A binder at this site must cover exposed nonpolar side chains on a β-sheet while satisfying the charged and polar groups among them. The target is a PilZ domain from Salinarimonadaceae, and the binder is a nanobody.

Target sequence: MLMTPPGTNHRRSERMRSFMAARILYNKGMMKVDCTIRNTSDGGAKLEVSGSVTLPEHFELHIPQRNVTRKVRLAWRQGDFCGVSFLDAAPSGAEAPPDMSDETEEQLRARIRELEGMVTKLNARIQELTSG

Starting nanobody: QVQLQESGGGLVQAGGSLRLSCAASGNTSSIIIMGWYRQAPGKEREFVAAITRLGNADYADSVKGRFTISRDNAKNTVYLQMNSLKPEDTAVYYCASNDGDYWGQGTQVTVSS

Folding the sequences together gives this model.
């Protein structure tokens, strides 16, 4: 039996609310700045990053918890907070297949899609599918 | 790579106070967010409070106004000051980093009526 600490996979269990650890990357990855995502929406996010850090108008935002990197544009900045718009956002409002599933849609990776495709999907399911 | 060690739990009467500490060691430069969760017997673990490296905090509604989280970045330690404790605050309190990437072993807090 796997001995994992509690809580590493609870998407709906009041985790740190919208606080997510992230990293800002620019200058071809030469500049790396830690930040916190305060909240997200389909088109953007509010970040907490020290006001002493100068940010370019465009950069990448890496979110380790989701293992995804998004391209963003700096929309506004005030003090230790800034707003960014996602430039690589998923399809805008096209006919959505299933309802708003909460699974990382803006993400995921990855996904998945192809991948997994059908793959797949990966491991958790696949593993049980093969052991059934 | 990161180890979290809680301390400060114990038995206290309702209305009393306790201060928990969580010291981080190892690759602490990777820690951006630190926080606390708690789990009472027979219940699911729930979020209590979290604080970012810049000092901004968030709290569960059930503890807002009674608990205060703070952080000493030089010591890689986070504190949870718990005031006006109630029997329903009885739980094992766990320290966590970066949304649950690392967890401590937990410290028991028991509030007697």
């Amino acid at each position: 039996m796997l001995m994992t600490p509690p809580g590493t996979n609870h998407r709906r269990s009041e985790r740190m609310r919208s606080f997510m650890a992230a990293r800002i990357l620019y200058n071809k990855g030469m500049m790396k700045v830690d930040c916190t995502i305060r909240n997200t929406s389909d088109g953007g996010a509010k970040l907490e990053v020290s006001g002493s850090v100068t940010l370019p108008e465009h950069f990448e935002l890496h979110i380790p918890q989701r293992n995804v990197t998004r391209k963003v544009r700096l929309a506004w900045r005030q003090g230790d907070f800034c707003g960014v718009s996602f430039l690589d956002a998923a399809p805008s409002g096209a006919e959505a297949p299933p309802d708003m599933s909460d699974e990382t849609e803006e993400q995921l990776r990855a996904r998945i899609r192809e991948l997994e495709g059908m793959v797949t999907k990966l491991n958790a399911r696949i593993q049980e599918l093969t052991s059934g | 790579q990161v180890q979290l060690q809680e301390s400060g739990g114990g038995l206290v009467q309702a209305g009393g106070s306790l201060r928990l500490s969580c010291a981080a060691s190892g690759n602490t430069s990777s820690i951006i967010i630190m926080g606390w969760y708690r789990q009472a017997p027979g219940k699911e673990r729930e979020f209590v409070a979290a604080i970012t490296r810049l000092g901004n905090a968030d709290y569960a509604d059930s503890v807002k106004g009674r608990f205060t989280i703070s952080r000493d970045n030089a010591k890689n330690t986070v504190y949870l000051q718990m005031n006006s404790l109630k029997p329903e605050d009885t739980a094992v309190y766990y320290c966590a980093s970066n949304d649950g990437d690392y967890w401590g072993q937990g410290t028991q807090v028991t509030v007697s009526s």

Every structure here is modelled, and every verdict on binding is computed rather than measured. Numbering is sequential along each chain, and residues belong to the binder unless marked as the target's. Each variant is built on the reference, the best design so far, and its mutations are kept only if it improves on that design.

Problem: Is the I32→N, D58→V variant predicted to bind more strongly or more weakly than the starting reference?

Solution: Far more weakly, with no reliable pose. In the reference, I32 in CDR1 rests against target A21 and D34, while D58 in CDR2 touches target F19 and forms a salt bridge with target R17. Losing either the nonpolar surface or the charge could be responsible.

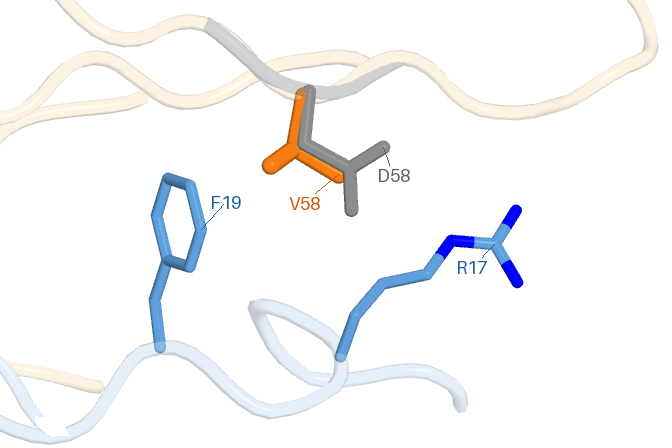
D58→V overlaid on the earlier pose, with the old side chain gray, the new one orange, and target R17 and F19 blue. In every panel, a dashed line is a polar contact in that particular model; the text counts only contacts that most of the models share.

Problem: Does N56→T leave the target more firmly bound in the model?

Solution: Yes, more firmly, and this becomes the reference. Threonine keeps the hydrogen bond from CDR2 to target E48 but packs against target F19 instead of the glutamate. Its methyl group plausibly suits the aromatic ring.

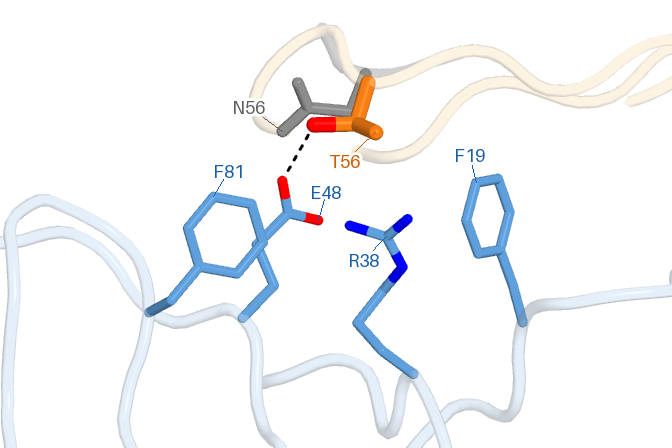
N56→T beside target F19 and E48.

Problem: Is T56→N with D99→G expected to weaken or strengthen the association?

Solution: To weaken it. Residue 56 gives up target F19, and glycine in CDR3 loses D99's hydrogen bond to the target A21 backbone and most of its contact with target Q65. The pose shifts, and R53 stops packing against target D34.

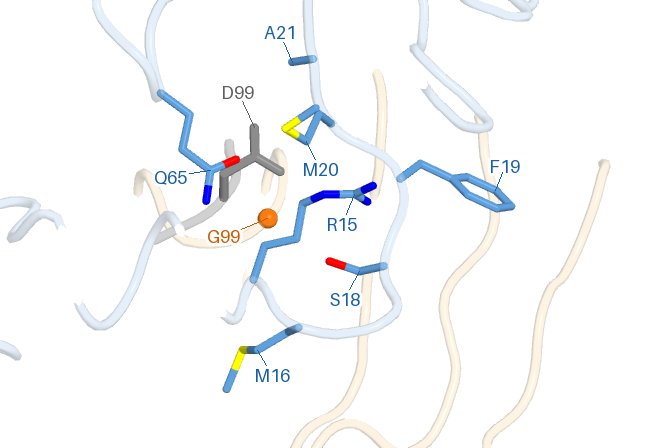
D99→G near target F19, A21 and Q65.

Problem: How does T52→A fare against the target in the prediction?

Solution: Far worse, with no dependable pose. T52 in CDR2 nestles among target F19, T36 and E48 and hydrogen-bonds to that glutamate. Alanine lacks both the hydroxyl and the branch, so it probably sacrifices the bond and the fit together.

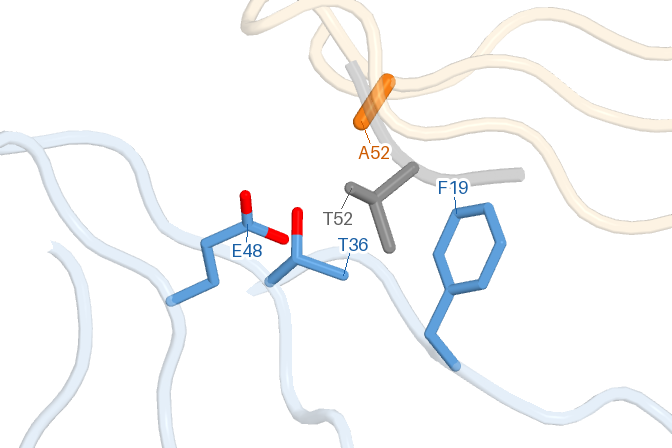
T52→A among target F19, T36 and E48.

Problem: What happens to predicted affinity when I32→W and A57→M are introduced?

Solution: It falls sharply, and the binder has no convincing placement. Tryptophan may be too large for I32's place against target A21 and D34, though methionine also adds bulk where A57 only grazes target F19.

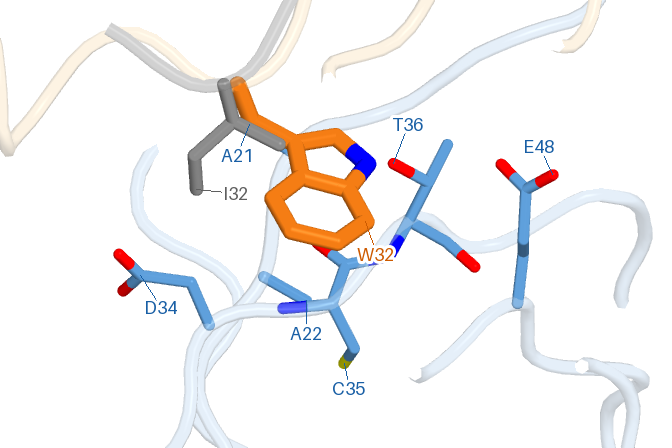
I32→W overlaid on the earlier pose, near target A21 and D34.

Problem: Which better describes the modelled D58→N, D101→N variant, a stronger binder or a weaker one?

Solution: A weaker one. N58 still touches target F19 but lacks the hydrogen bond that D58 makes to target S18 in this reference. The pose shifts, parting framework Y37 from target M16. Residue 101 has no steady contact either way, so position 58 is the likelier cause.

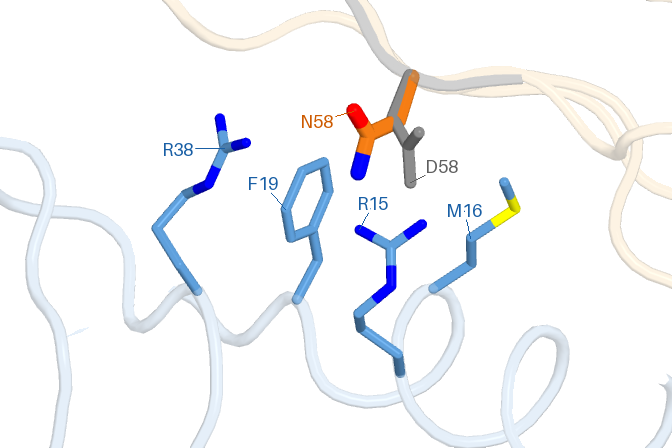
D58→N near target M16 and F19, with the old binder overlaid on the new pose.

Problem: Are I51→F, Y59→E and D99→T together expected to hold the target more firmly?

Solution: No, less firmly. Residue 51 loses its faint touch on target F19, and residue 59 its backbone hydrogen bond to target R17. T99 meets target F19 and bonds to target Q65 in place of the target A21 backbone. Y37 and R53 also lose packing as the binder shifts, leaving no single culprit.

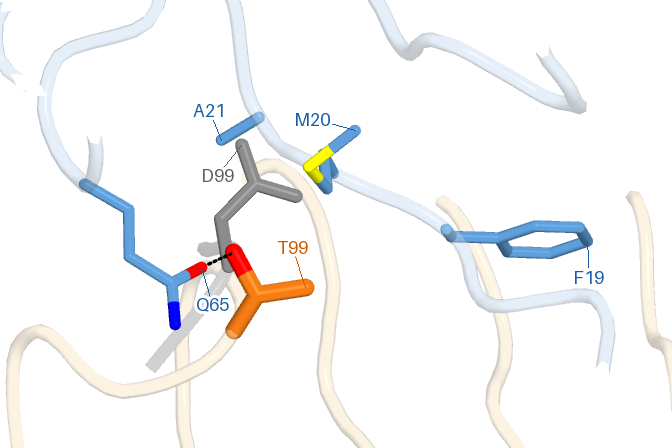
D99→T near target F19, A21 and Q65, with the old binder overlaid on the new pose.

Problem: Do I32→L, T52→I and R53→Y weaken or strengthen the computed association?

Solution: They weaken it greatly, leaving the pose uncertain. Isoleucine cannot supply T52's hydrogen bond to target E48, nor tyrosine R53's salt bridge to target D34, while leucine reshapes the side chain facing target A21.

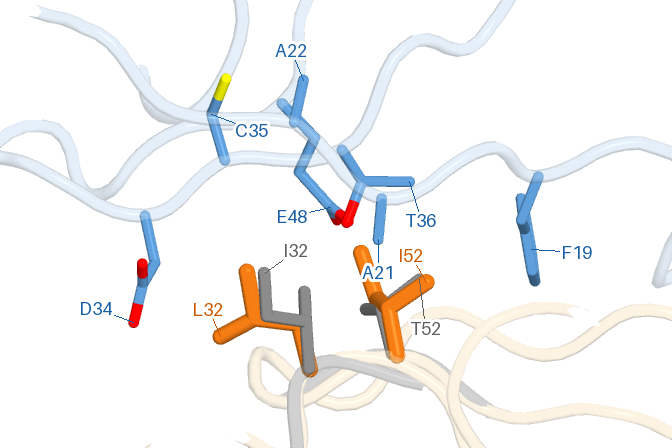
I32→L and T52→I overlaid on the earlier pose, near target A21, D34 and E48.

Problem: How is D99→N predicted to fare compared with the reference?

Solution: About equally, so it is not kept. Asparagine, whose amide can donate hydrogen bonds, bonds to the target backbone at F19 as well as A21. The pose shifts and Y37 leaves target M16, perhaps offsetting the gain.

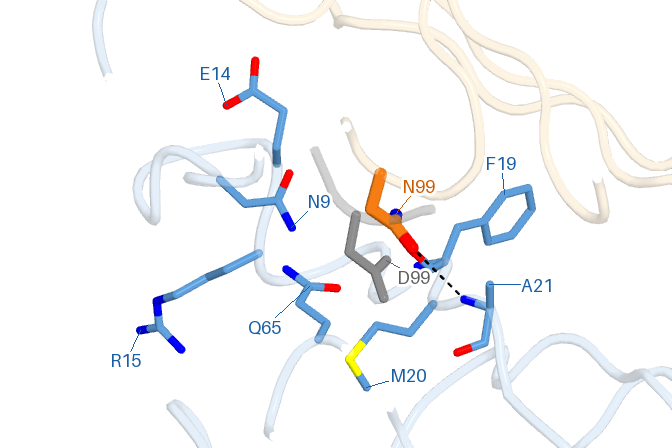
D99→N beside target F19, A21 and Q65.

Problem: What do T52→S, L54→N and T56→N do to computed affinity?

Solution: It drops steeply, and no trustworthy pose emerges. All three remove nonpolar surface from CDR2, where both threonines touch target F19 and L54 lies against target E48, V49, S50 and D80. Keeping a hydroxyl at 52 is not enough in this combination.

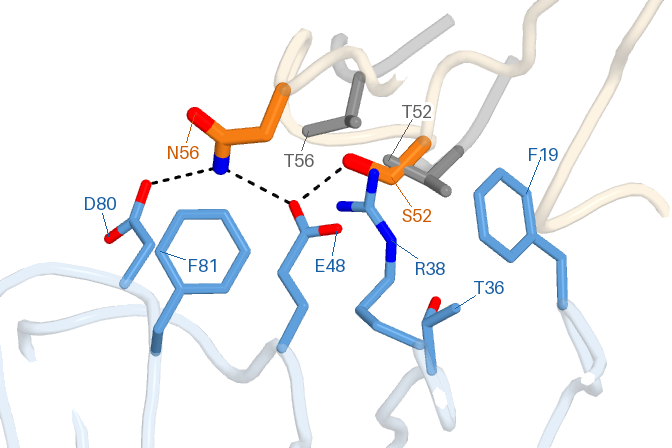
T56→N and T52→S near target F19, T36 and E48.

Problem: Is the T52→W, D58→Y, D101→N variant a stronger or weaker binder in the model?

Solution: A much weaker one, with no settled pose. Large rings replace T52 and D58, probably crowding target F19 and disrupting the hydrogen bonds to target E48 and S18. D101 has no steady contact to lose.

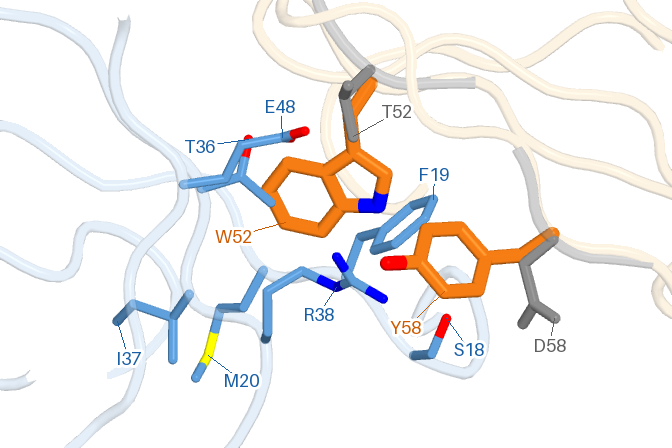
D58→Y and T52→W overlaid on the earlier pose, near target S18, F19 and E48.

Problem: Do I32→Y, G35→V and N98→H give a firmer predicted hold on the target?

Solution: No, a far looser one, without a credible pose. I32 and N98 both lie against target A21, and G35 just brushes target M16. Each replacement is larger, so crowding is plausible.

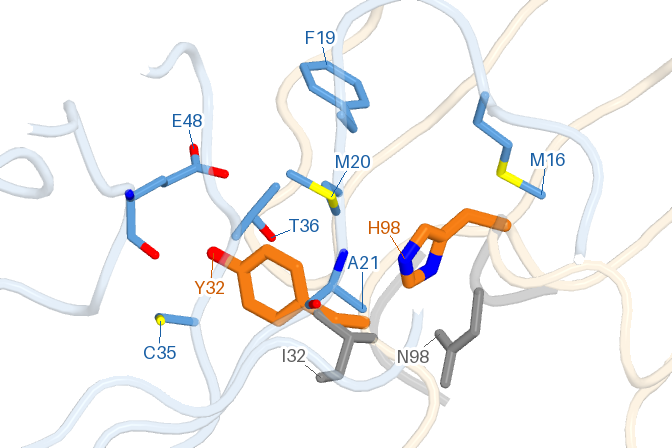
I32→Y and N98→H overlaid on the earlier pose, near target F19, A21 and T36.

Problem: Does S29→D with T52→R weaken or strengthen the modelled association?

Solution: It weakens it severely, and the pose is unresolved. Arginine could in principle pair with target E48, but is probably too long for threonine's niche. Aspartate may also repel target D34, which S29 skims.

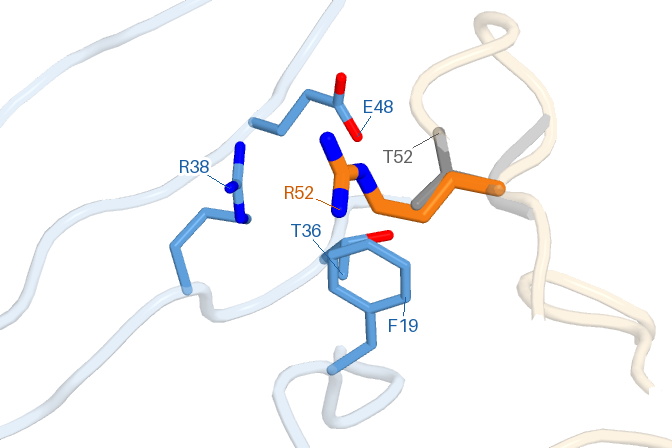
T52→R overlaid on the earlier pose, among target F19, T36, R38 and E48.

Problem: How does I32→L alone fare in the prediction?

Solution: About equally, and the reference stands. Leucine preserves the packing against target A21 and D34. The shifted pose separates R53 from target D34, salt bridge included, and L54 from target S50, suggesting that these contacts are dispensable.

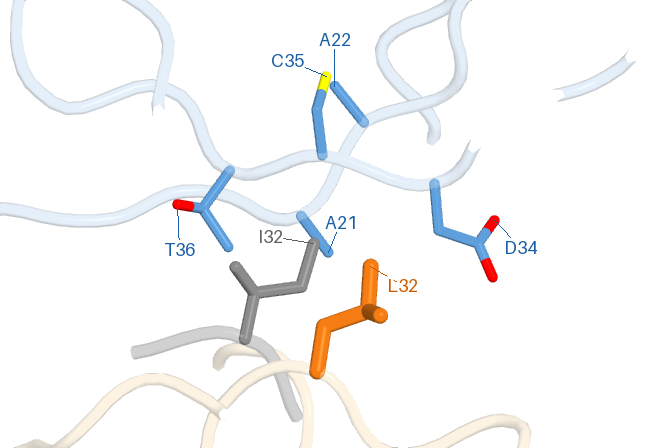
I32→L beside target A21 and D34.

Problem: What happens to expected affinity with T56→Y and D99→N?

Solution: It rises, and both mutations enter the reference. Y56 trades target F19 for packing against target E48, D80 and F81, and hydrogen-bonds to the aspartate. In the shifted pose, N99 bonds to the target backbone at F19 and A21 and touches target M20 and Q65. Since D99→N alone is neutral, the gain seems to need the tyrosine, alone or in partnership.

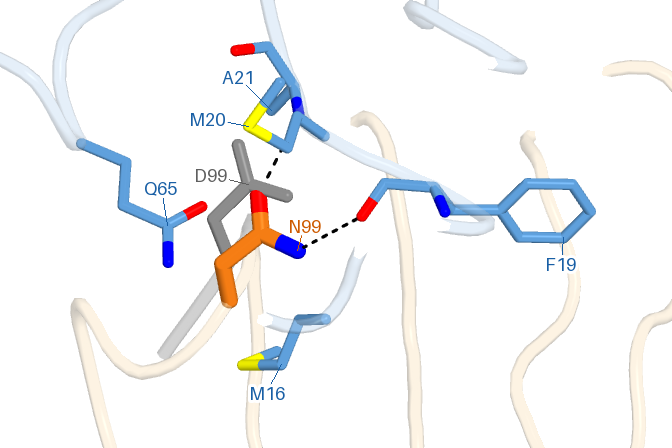
D99→N near target F19, M20, A21 and Q65, with the old binder overlaid on the new pose.

Problem: Do Y56→T, A57→T and D101→V make a stronger or weaker predicted binder?

Solution: A weaker one. T56 returns to target F19 and its hydrogen bond with target E48, giving up target D80 and F81. Little appears to compensate, since residue 57 still only grazes target F19 and V101 finds no steady partner.

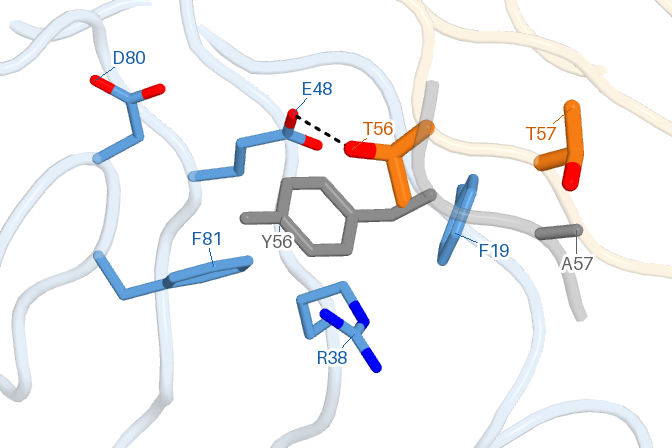
Y56→T and A57→T near target F19, E48, D80 and F81.

Problem: Do R53→P, Y56→T and D101→V leave the target more firmly bound in the model?

Solution: Yes, more firmly, and all three are kept. Proline forfeits the salt bridge to target D34, and T56 again exchanges target D80 and F81 for target F19. But the pose shifts: V101 now lies against target P64 and Q65, I32 reaches target A22 and R23, and S29 gains a backbone hydrogen bond to that arginine. Proline may favor this placement by stiffening CDR2, though the preceding variant also differs at 57, so its effect is not isolated.

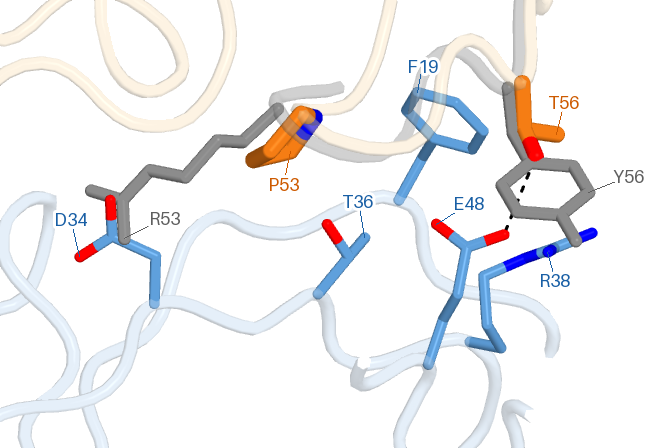
Y56→T and R53→P near target F19, D34 and E48, with the old binder overlaid on the new pose.

This last variant is the best overall and is predicted to bind far better than the start. It carries R53→P, N56→T, D99→N and D101→V.

Final nanobody: QVQLQESGGGLVQAGGSLRLSCAASGNTSSIIIMGWYRQAPGKEREFVAAITPLGTADYADSVKGRFTISRDNAKNTVYLQMNSLKPEDTAVYYCASNNGVYWGQGTQVTVSS

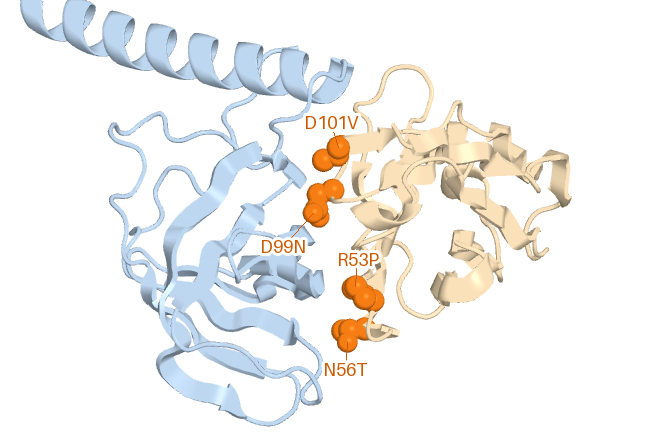
The final complex, with the target pale blue, the binder pale orange, and side chains that differ from the start as orange spheres.

The predictions favor compact, largely nonpolar packing around target F19 and A21, supplied by I32, I33, A50 and T52, with L54 alongside. Threonine at 52 looks especially important, combining a close fit with a hydrogen bond to target E48. Position 32 accepts isoleucine or leucine, and position 56 suits threonine or tyrosine, each of which both packs and hydrogen-bonds. In combination, the models favor proline at 53, an amide at 99 facing the target backbone, and valine at 101 against target P64 and Q65. They disfavor every variant that replaces T52 or D58, or puts an aromatic or polar residue at 32, although most of those carry other mutations too.